# Fitting an antibody to HupF

Let us begin with the surface the antibody covered on HupF, a bacterial hydrogenase assembly protein. It took in the N-terminus, several strands and loops rich in hydrophobic side chains, and part of a helix near the C-terminus.

The target sequence was: MCLSIPSQVVELHDDGNVTVDTMGVKRTVSCHLLDEALEIGDYVLIHIGFVMNKIDKAAALESLELYKEIVEKLEAEENA

The starting antibody Fv was: VH: EVTLKESGPALVKPTQTLTLTCTFSGFSLDEAFTAVGWIRQPPGKALEWLANILWKDRKSYNPSLKNRLTISKDTSKNQVVLTMTNMDPVDTATYYCARIANDTLTVWGQGTMVTVSS VL: DIQMTQSPSSLSASVGDRVTITCLASEDILISLAWYQQKPGKAPKLLIYAAAFLASGVPSRFSGSGSGTDYTLTISSLQPEDFATYYCQQNWNYPLTFGGGTKVEIK

In silico complex, binder last:
């Protein structure tokens, strides 16, 4: 699996940018390279600062559970 | 084995345009989720990212330098070209190209030193 | 832009020492952090990606930890070939930004 954490679209902007939420962390990225419209709630993969593609919600949620475990483990090791 | 090598002039005068070529082997820029990036390092200073070009000819630039940079590729020659206009002595640095995979700079070229001086 | 602050800027250590280098991001980068090693006159070499995963061929004495804004590179038992400058770099958001570097010198 590529280390690309799925992100959910939470805001659409008039300038061709979107705000996404990735495990509670927000960022605004370009969707200039995407041929299709995005809607709030869509899951996307971001690569090198661009929305690269939409992904299926079930696949996104499965991937996010894995990344949540990784982040929790790393956070526990830092505090240990 | 992945390798990259930078080529271009070692000395450039202020206001001139710098053109650097990255020639690489061991991968193709047609492969999904790959990119080539340019990074520079002034003598004794930290690294600064300049630009990326992705497969499918998508590009991103450091916004502090965006109006001065142009990046392009020639996939038939396994080359990426960076052009930087209006060079100034503060742009004196070692310039590197690197393969990007998984959003990290996985393999770097040896670098080329560019001095900007009258 | 995400600012990356490394500390210390330099340190002196002996072979066999445990060395710890820290990297602070100005905002949450969600483990999107890499560590690079650079020896004098050489290009940087990737050590660690995604905060904790060792790149191919990197010795196990190198480890990374952290999440959110605080990240750490540890060398468990410093070897002669480890005297170098170390850089952290975030790849969460553009522009990509590097820390100022930590120079590890022989004592």
């Amino acid at each position: 699996m590529c280390l690309s954490i799925p992100s959910q679209v939470v805001e659409l902007h008039d300038d061709g940018n979107v705000t996404v939420d990735t495990m509670g962390v927000k960022r605004t990225v370009s969707c200039h390279l995407l041929d299709e419209a995005l809607e709030i709630g869509d899951y996307v993969l971001i690569h090198i600062g661009f929305v690269m593609n939409k992904i299926d919600k079930a696949a996104a949620l499965e991937s996010l559970e894995l990344y949540k475990e990784i982040v929790e483990k790393l956070e526990a090791e830092e505090n240990a | 084995e992945v390798t990259l090598k930078e080529s271009g002039p070692a000395l450039v005068k202020p206001t001139q345009t710098l053109t650097l070529t990255c020639t690489f082997s061991g991968f193709s820029l047609d492969e999904a989720f790959t990119a080539v990036g340019w990074i520079r390092q002034p003598p004794g200073k930290a690294l600064e990212w300049l630009a990326n070009i992705l497969w499918k000819d998508r590009k991103s630039y450091n916004p502090s330098l965006k109006n001065r940079l142009t990046i392009s590729k020639d996939t038939s020659k396994n080359q990426v070209v960076l052009t930087m206009t209006n060079m100034d002595p503060v742009d004196t640095a070692t310039y590197y190209c690197a393969r990007i995979a998984n959003d990290t700079l996985t393999v770097w070229g040896q670098g080329t030193m560019v001095t900007v001086s009258s | 832009d995400i600012q990356m602050t490394q500390s210390p800027s330099s340190l002196s250590a002996s072979v066999g020492d445990r060395v710890t280098i820290t990297c602070l991001a100005s905002e949450d980068i969600l483990i999107s952090l890499a560590w690079y090693q650079q020896k004098p006159g050489k290009a940087p070499k990737l050590l660690i990606y995604a905060a904790a995963f060792l790149a191919s061929g990197v010795p196990s004495r190198f480890s990374g930890s952290g999440s959110g804004t605080d990240y750490t590179l540890t060398i468990s038992s410093l070897q002669p070939e480890d005297f170098a400058t170390y850089y952290c770099q975030q790849n969460w958001n553009y522009p990509l930004t590097f820390g100022g570097g930590t120079k590890v010198e022989i004592k």

Every structure and outcome here came from prediction, with no experiment behind it. Antibody positions carry H: or L: for the heavy or light chain, target residues have no prefix, and numbering runs sequentially along each chain. Each variant was built on and compared with the best design so far, the reference.

## The first light-chain loop

We started with L to Y at position L:30, and this variant was predicted to associate far less readily than the reference. The leucine had nestled against target I5, T22 and M23, whereas the tyrosine variant could not be placed reliably. A large, polar-tipped ring probably fitted that mostly nonpolar patch poorly.

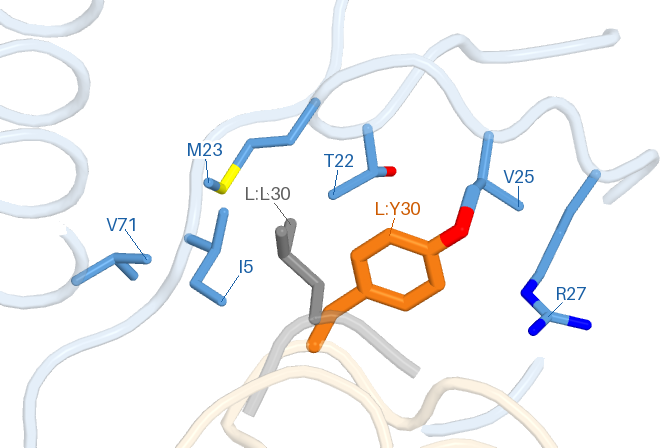
L to Y at position L:30, with the old side chain gray, the new one orange, and target residues including I5, T22 and M23 blue. Here and below, any dashes link polar atoms that lie close in one sampled model; a bond that most other predictions lack is treated as absent in the text.

Next, L to F at position L:30 with Y to F at position L:49 appeared to compromise predicted binding severely. No dependable complex emerged. Phenylalanine lacks tyrosine's hydroxyl, so the ring's shape became a suspect at L:30, although disturbing L:Y49, which had rested on target L3, could also have mattered.

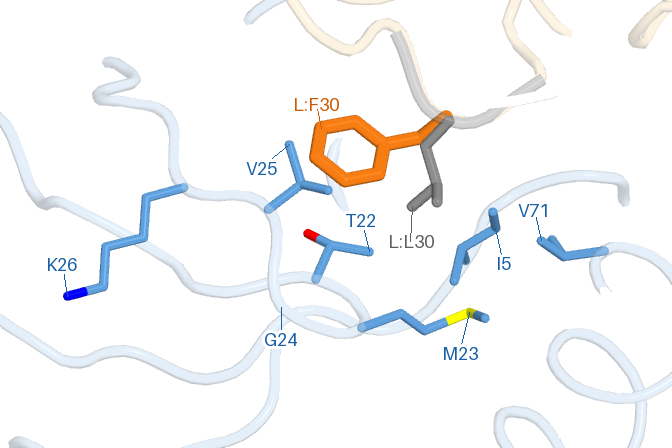
L to F at position L:30, overlaid on the earlier design's pose, near target I5, T22 and M23.

## The heavy-chain loops around target I48

With the reference as the baseline, D to Y at position H:103 plus F to I at position L:53 sharply lowered predicted affinity. The aspartate had touched target H47 and hydrogen-bonded to the backbone of I48, while the phenylalanine had leaned on L3. Both sites were altered at once and the resulting pose was uncertain, so we could not divide the blame.

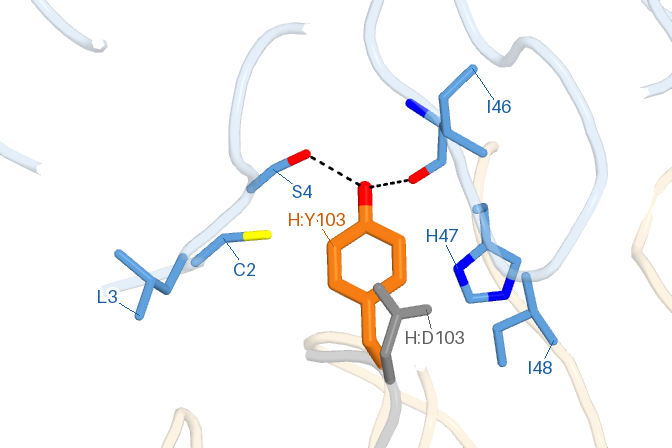
D to Y at position H:103, beside target C2, H47 and I48.

The variant with only D to H at position H:103 lost predicted affinity. It too lacked a trustworthy pose, but here the cause was isolated. Histidine is bulkier and carries no negative charge, and it presumably could not reproduce the aspartate's fit against the target backbone at I48.

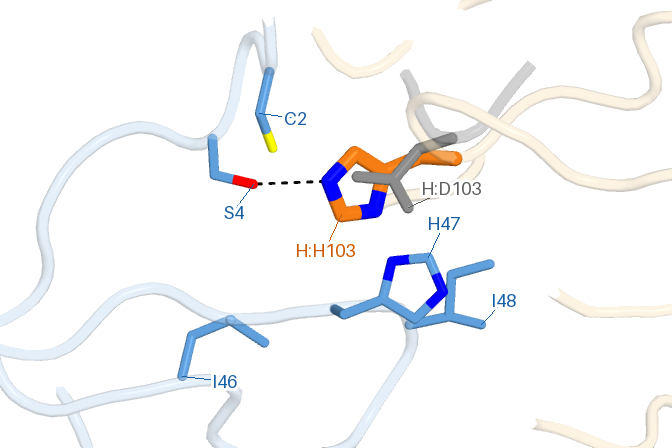
D to H at position H:103, with target I46, H47 and I48.

Combining S to W at position H:60 with L to T at position L:30 gave a variant expected to associate much less readily. The serine had only grazed target I48 and F50. Without a reliable new structure, we could only suppose that tryptophan crowded that space, or that the shorter, more polar threonine left the leucine's patch underfilled.

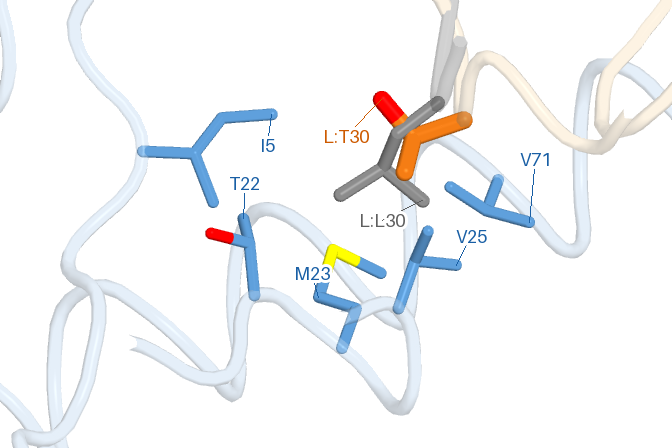
L to T at position L:30, facing target I5, T22 and M23.

A to R at position H:35, together with Y to V at position L:49, appeared to weaken modelled binding. The alanine had sat just within reach of target I48, an unlikely home for a long, charged side chain, and valine removed a ring that had covered L3. Either might explain why no convincing pose was found. The starting design remained our reference.

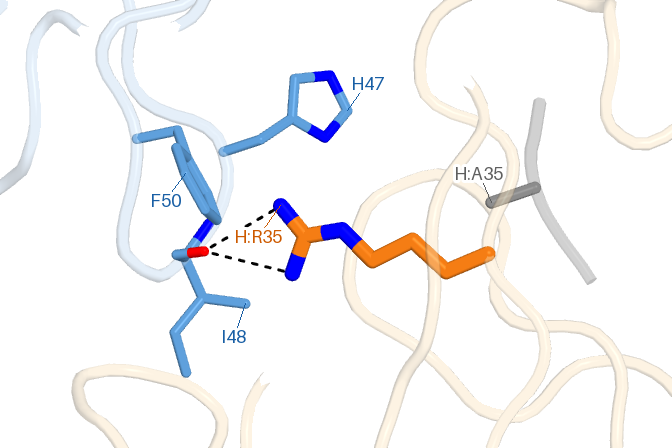
A to R at position H:35, near target H47, I48 and F50.

Against that baseline, R to M at position H:58 raised predicted affinity. The arginine had packed only against target L33, while methionine reached H32 and F50 as well. Its flexible, uncharged side chain seemed to suit this cluster of rings and leucine, even though L:L30 lost its contact with M23. This single substitution was carried forward in a new reference.

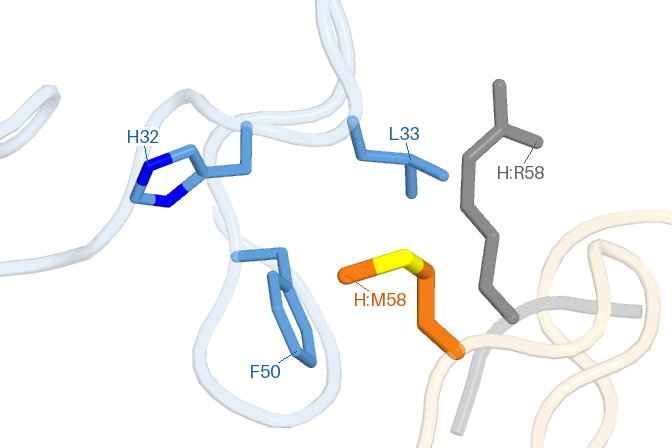
R to M at position H:58, alongside target H32, L33 and F50.

The variant pairing L to W at position H:54 with N to S at position H:102 lost computed affinity. Leucine had lain against target I48 and F50; tryptophan kept F50 but exchanged I48 for H47, and H:A35 also came off I48. The serine settled against C2, H:D103 hydrogen-bonded to H47, and L:L96 met I48, yet these gains apparently did not compensate. Neither substitution was kept.

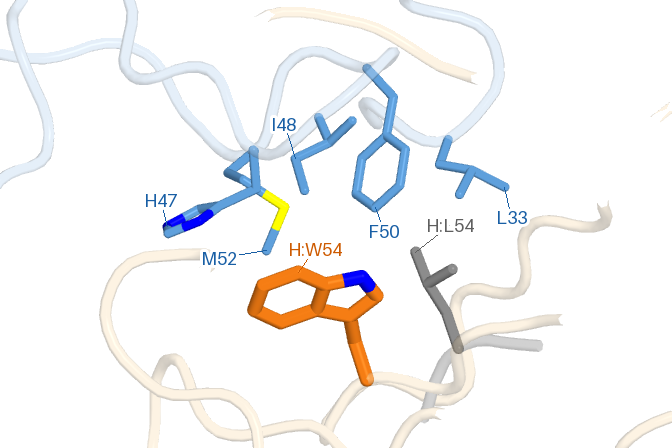
L to W at position H:54, among target H47, I48 and F50.

## The third and second light-chain loops

With K to L at position H:56 and W to Q at position L:92, the antibody was predicted to associate far less readily. The lysine had touched target L33. The tryptophan had spread across T22, V25 and R27, with its backbone hydrogen-bonded to R27. Glutamine offers no such broad face, a plausible cause, though the pair was not separated and the new pose was unreliable.

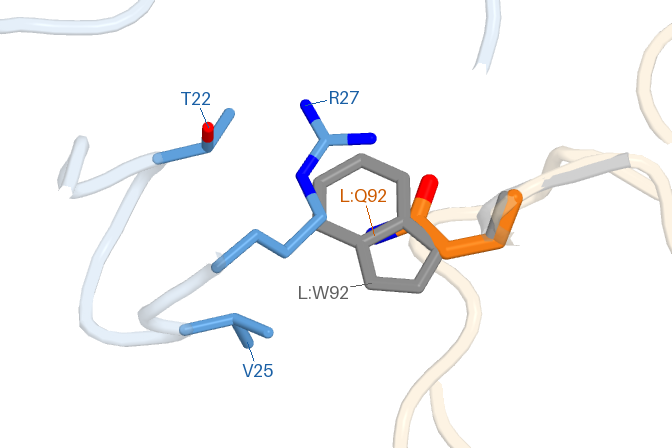
W to Q at position L:92, opposite target T22, V25 and R27.

A to S at position H:35 with Y to R at position L:94 appeared neutral for predicted binding. Arginine preserved the tyrosine's contacts with target I48 and G49 and added F50, perhaps through its long hydrocarbon stem, while serine only skimmed I48, where alanine had packed. Elsewhere, the heavy chain gained packing on L45, H47 and I48, but L:S65 and L:T72 lost their hydrogen bonds to E78. These effects may have cancelled, and the reference stood.

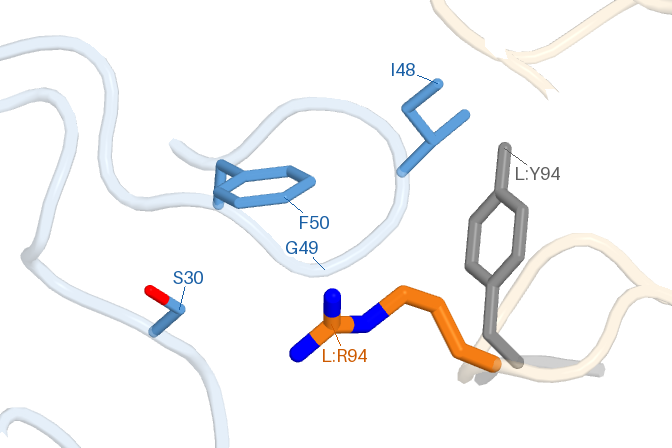
Y to R at position L:94, next to target I48, G49 and F50.

Relative to the reference, A to Y at position L:50 plus F to I at position L:53 kept predicted affinity at baseline. Both original residues had packed against target L3. The new tyrosine hydrogen-bonded to its backbone, while isoleucine made no lasting contact. That looked like an even trade of packing for a polar bond, and the pair was not adopted.

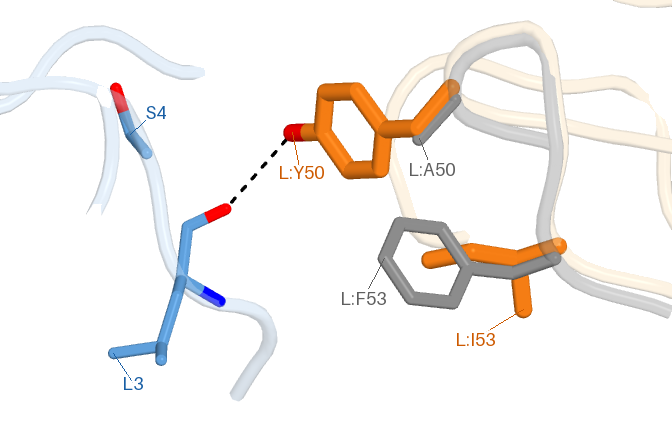
A to Y at position L:50 and F to I at position L:53, by target L3 and S4.

The variant carrying N to V at position H:102 and W to L at position L:92 lost a great deal of predicted affinity. Leucine retained the packing and backbone hydrogen bond with target R27 but gave up T22 and V25. Valine met C2, and new hydrogen bonds formed elsewhere, while some packing on I48 and V71 disappeared. Suspicion again fell on losing the broad indole ring, though valine could have contributed.

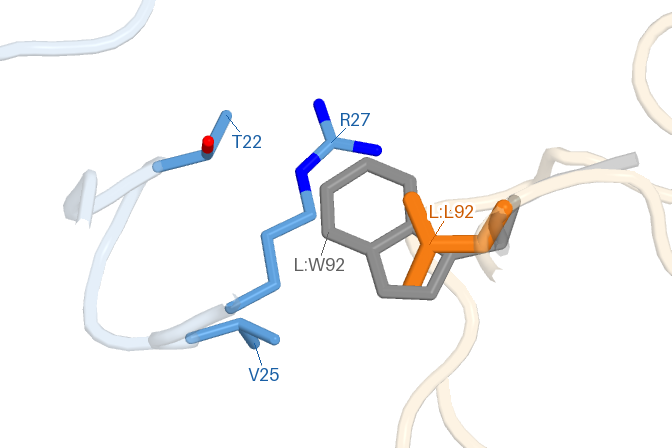
W to L at position L:92, with target T22, V25 and R27.

## The target surface around L33, F50 and M52

F to Y at position H:33 with N to D at position H:102 produced a variant predicted to associate more readily. Tyrosine preserved the ring's contacts with target H47 and M52, and aspartate packed against C2, which asparagine had merely brushed. Farther away, L:I31 gained I5, L:S65 packed against E78, and L:Y94 hydrogen-bonded to the backbone of I48. These conservative substitutions may have let the whole antibody seat better, and both entered the reference.

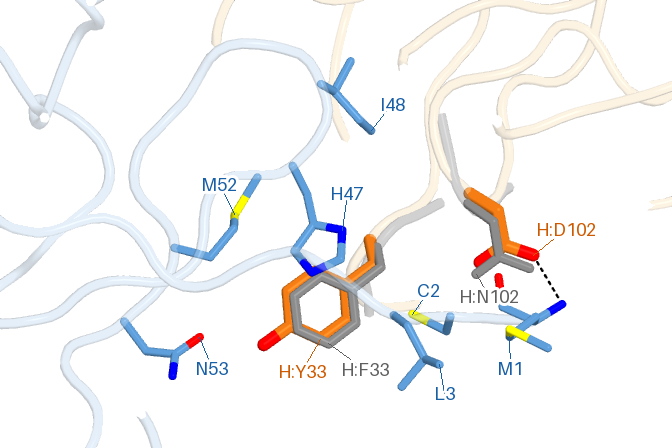
F to Y at position H:33 and N to D at position H:102, near target C2, H47 and M52.

W to I at position H:55 together with S to V at position H:60 appeared to boost predicted binding. Isoleucine contacted target L33 where tryptophan had contacted M52, and valine turned a glancing approach to F50 into packing. H:Y33 gained a hydrogen bond to N53 and H:K56 a salt bridge with D35, although the light chain shed packing on T22, L74 and E75. Compact, branched hydrophobes seemed to suit this surface, and the pair was carried forward, with neither credited alone.

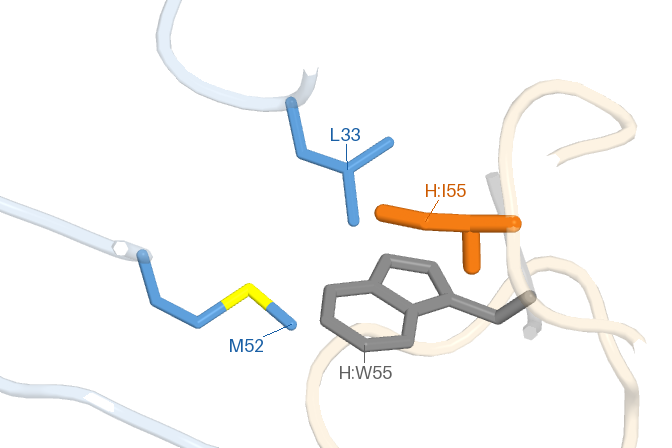
W to I at position H:55, shown with target L33 and M52.

From this new baseline, L to W at position H:54 plus F to R at position L:53 greatly lowered predicted affinity. Tryptophan again moved to target H47, now leaving both I48 and F50, and arginine did not hold the phenylalanine's contact with L3. Although L:L96 reached I48, H:Y33 lost H47, H:I55 lost L33 and H:I100 lost I48, suggesting that the large ring displaced its neighbours. The reference was unchanged.

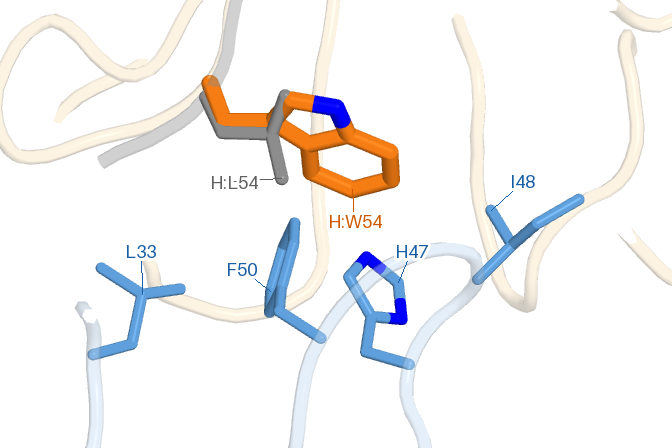
L to W at position H:54, surrounded by target L33, H47, I48 and F50.

The variant with A to D at position L:51 and Y to F at position L:94 roughly kept its predicted affinity. Aspartate rested on target L74, which alanine had scarcely reached. Phenylalanine kept G49 and gained F50, but gave up the packing and hydrogen bond at I48, and H:I100 also left I48. The tyrosine's hydroxyl thus seemed dispensable in this pairing, but neither substitution was retained.

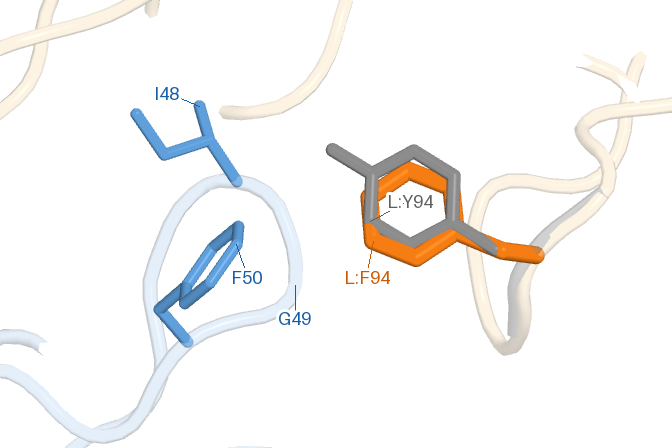
Y to F at position L:94, beside target I48, G49 and F50.

## The whole interface

The best design combined R to M at position H:58, F to Y at H:33, N to D at H:102, W to I at H:55 and S to V at H:60. It was predicted to bind far better than the start, with a confidently modelled interface.

Its sequence was: VH: EVTLKESGPALVKPTQTLTLTCTFSGFSLDEAYTAVGWIRQPPGKALEWLANILIKDMKVYNPSLKNRLTISKDTSKNQVVLTMTNMDPVDTATYYCARIADDTLTVWGQGTMVTVSS VL: DIQMTQSPSSLSASVGDRVTITCLASEDILISLAWYQQKPGKAPKLLIYAAAFLASGVPSRFSGSGSGTDYTLTISSLQPEDFATYYCQQNWNYPLTFGGGTKVEIK

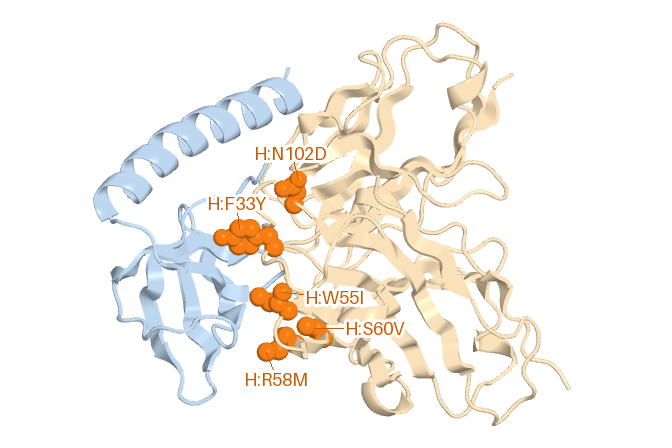
The final complex, with HupF pale blue, the antibody pale orange, and side chains that differ from the start as orange spheres.

So what did this target want? Around target L33, I48 and F50, the predictions favored moderately sized hydrophobic side chains: H:L54, H:I55, H:M58 and H:V60, with methionine the only gain shown in isolation. Around that packing they favored polar partners, with H:D103 at the I48 backbone, H:Y33 at N53 and H:K56 at D35.

On the light chain, they favored leucine at L:30 against target I5 and T22, and a broad aromatic face at L:92 over V25 and R27. Rings at L:49 and L:53 covered L3, while small hydroxyl side chains at L:65 and L:72 reached E78. Position L:94 was more forgiving, accepting arginine or phenylalanine in paired substitutions.

The predictions argued against rings at L:30 or H:103, tryptophan at H:54 and smaller residues at L:92, though the last two warnings rested on paired substitutions. On this surface, they favored a close hydrophobic fit over added bulk.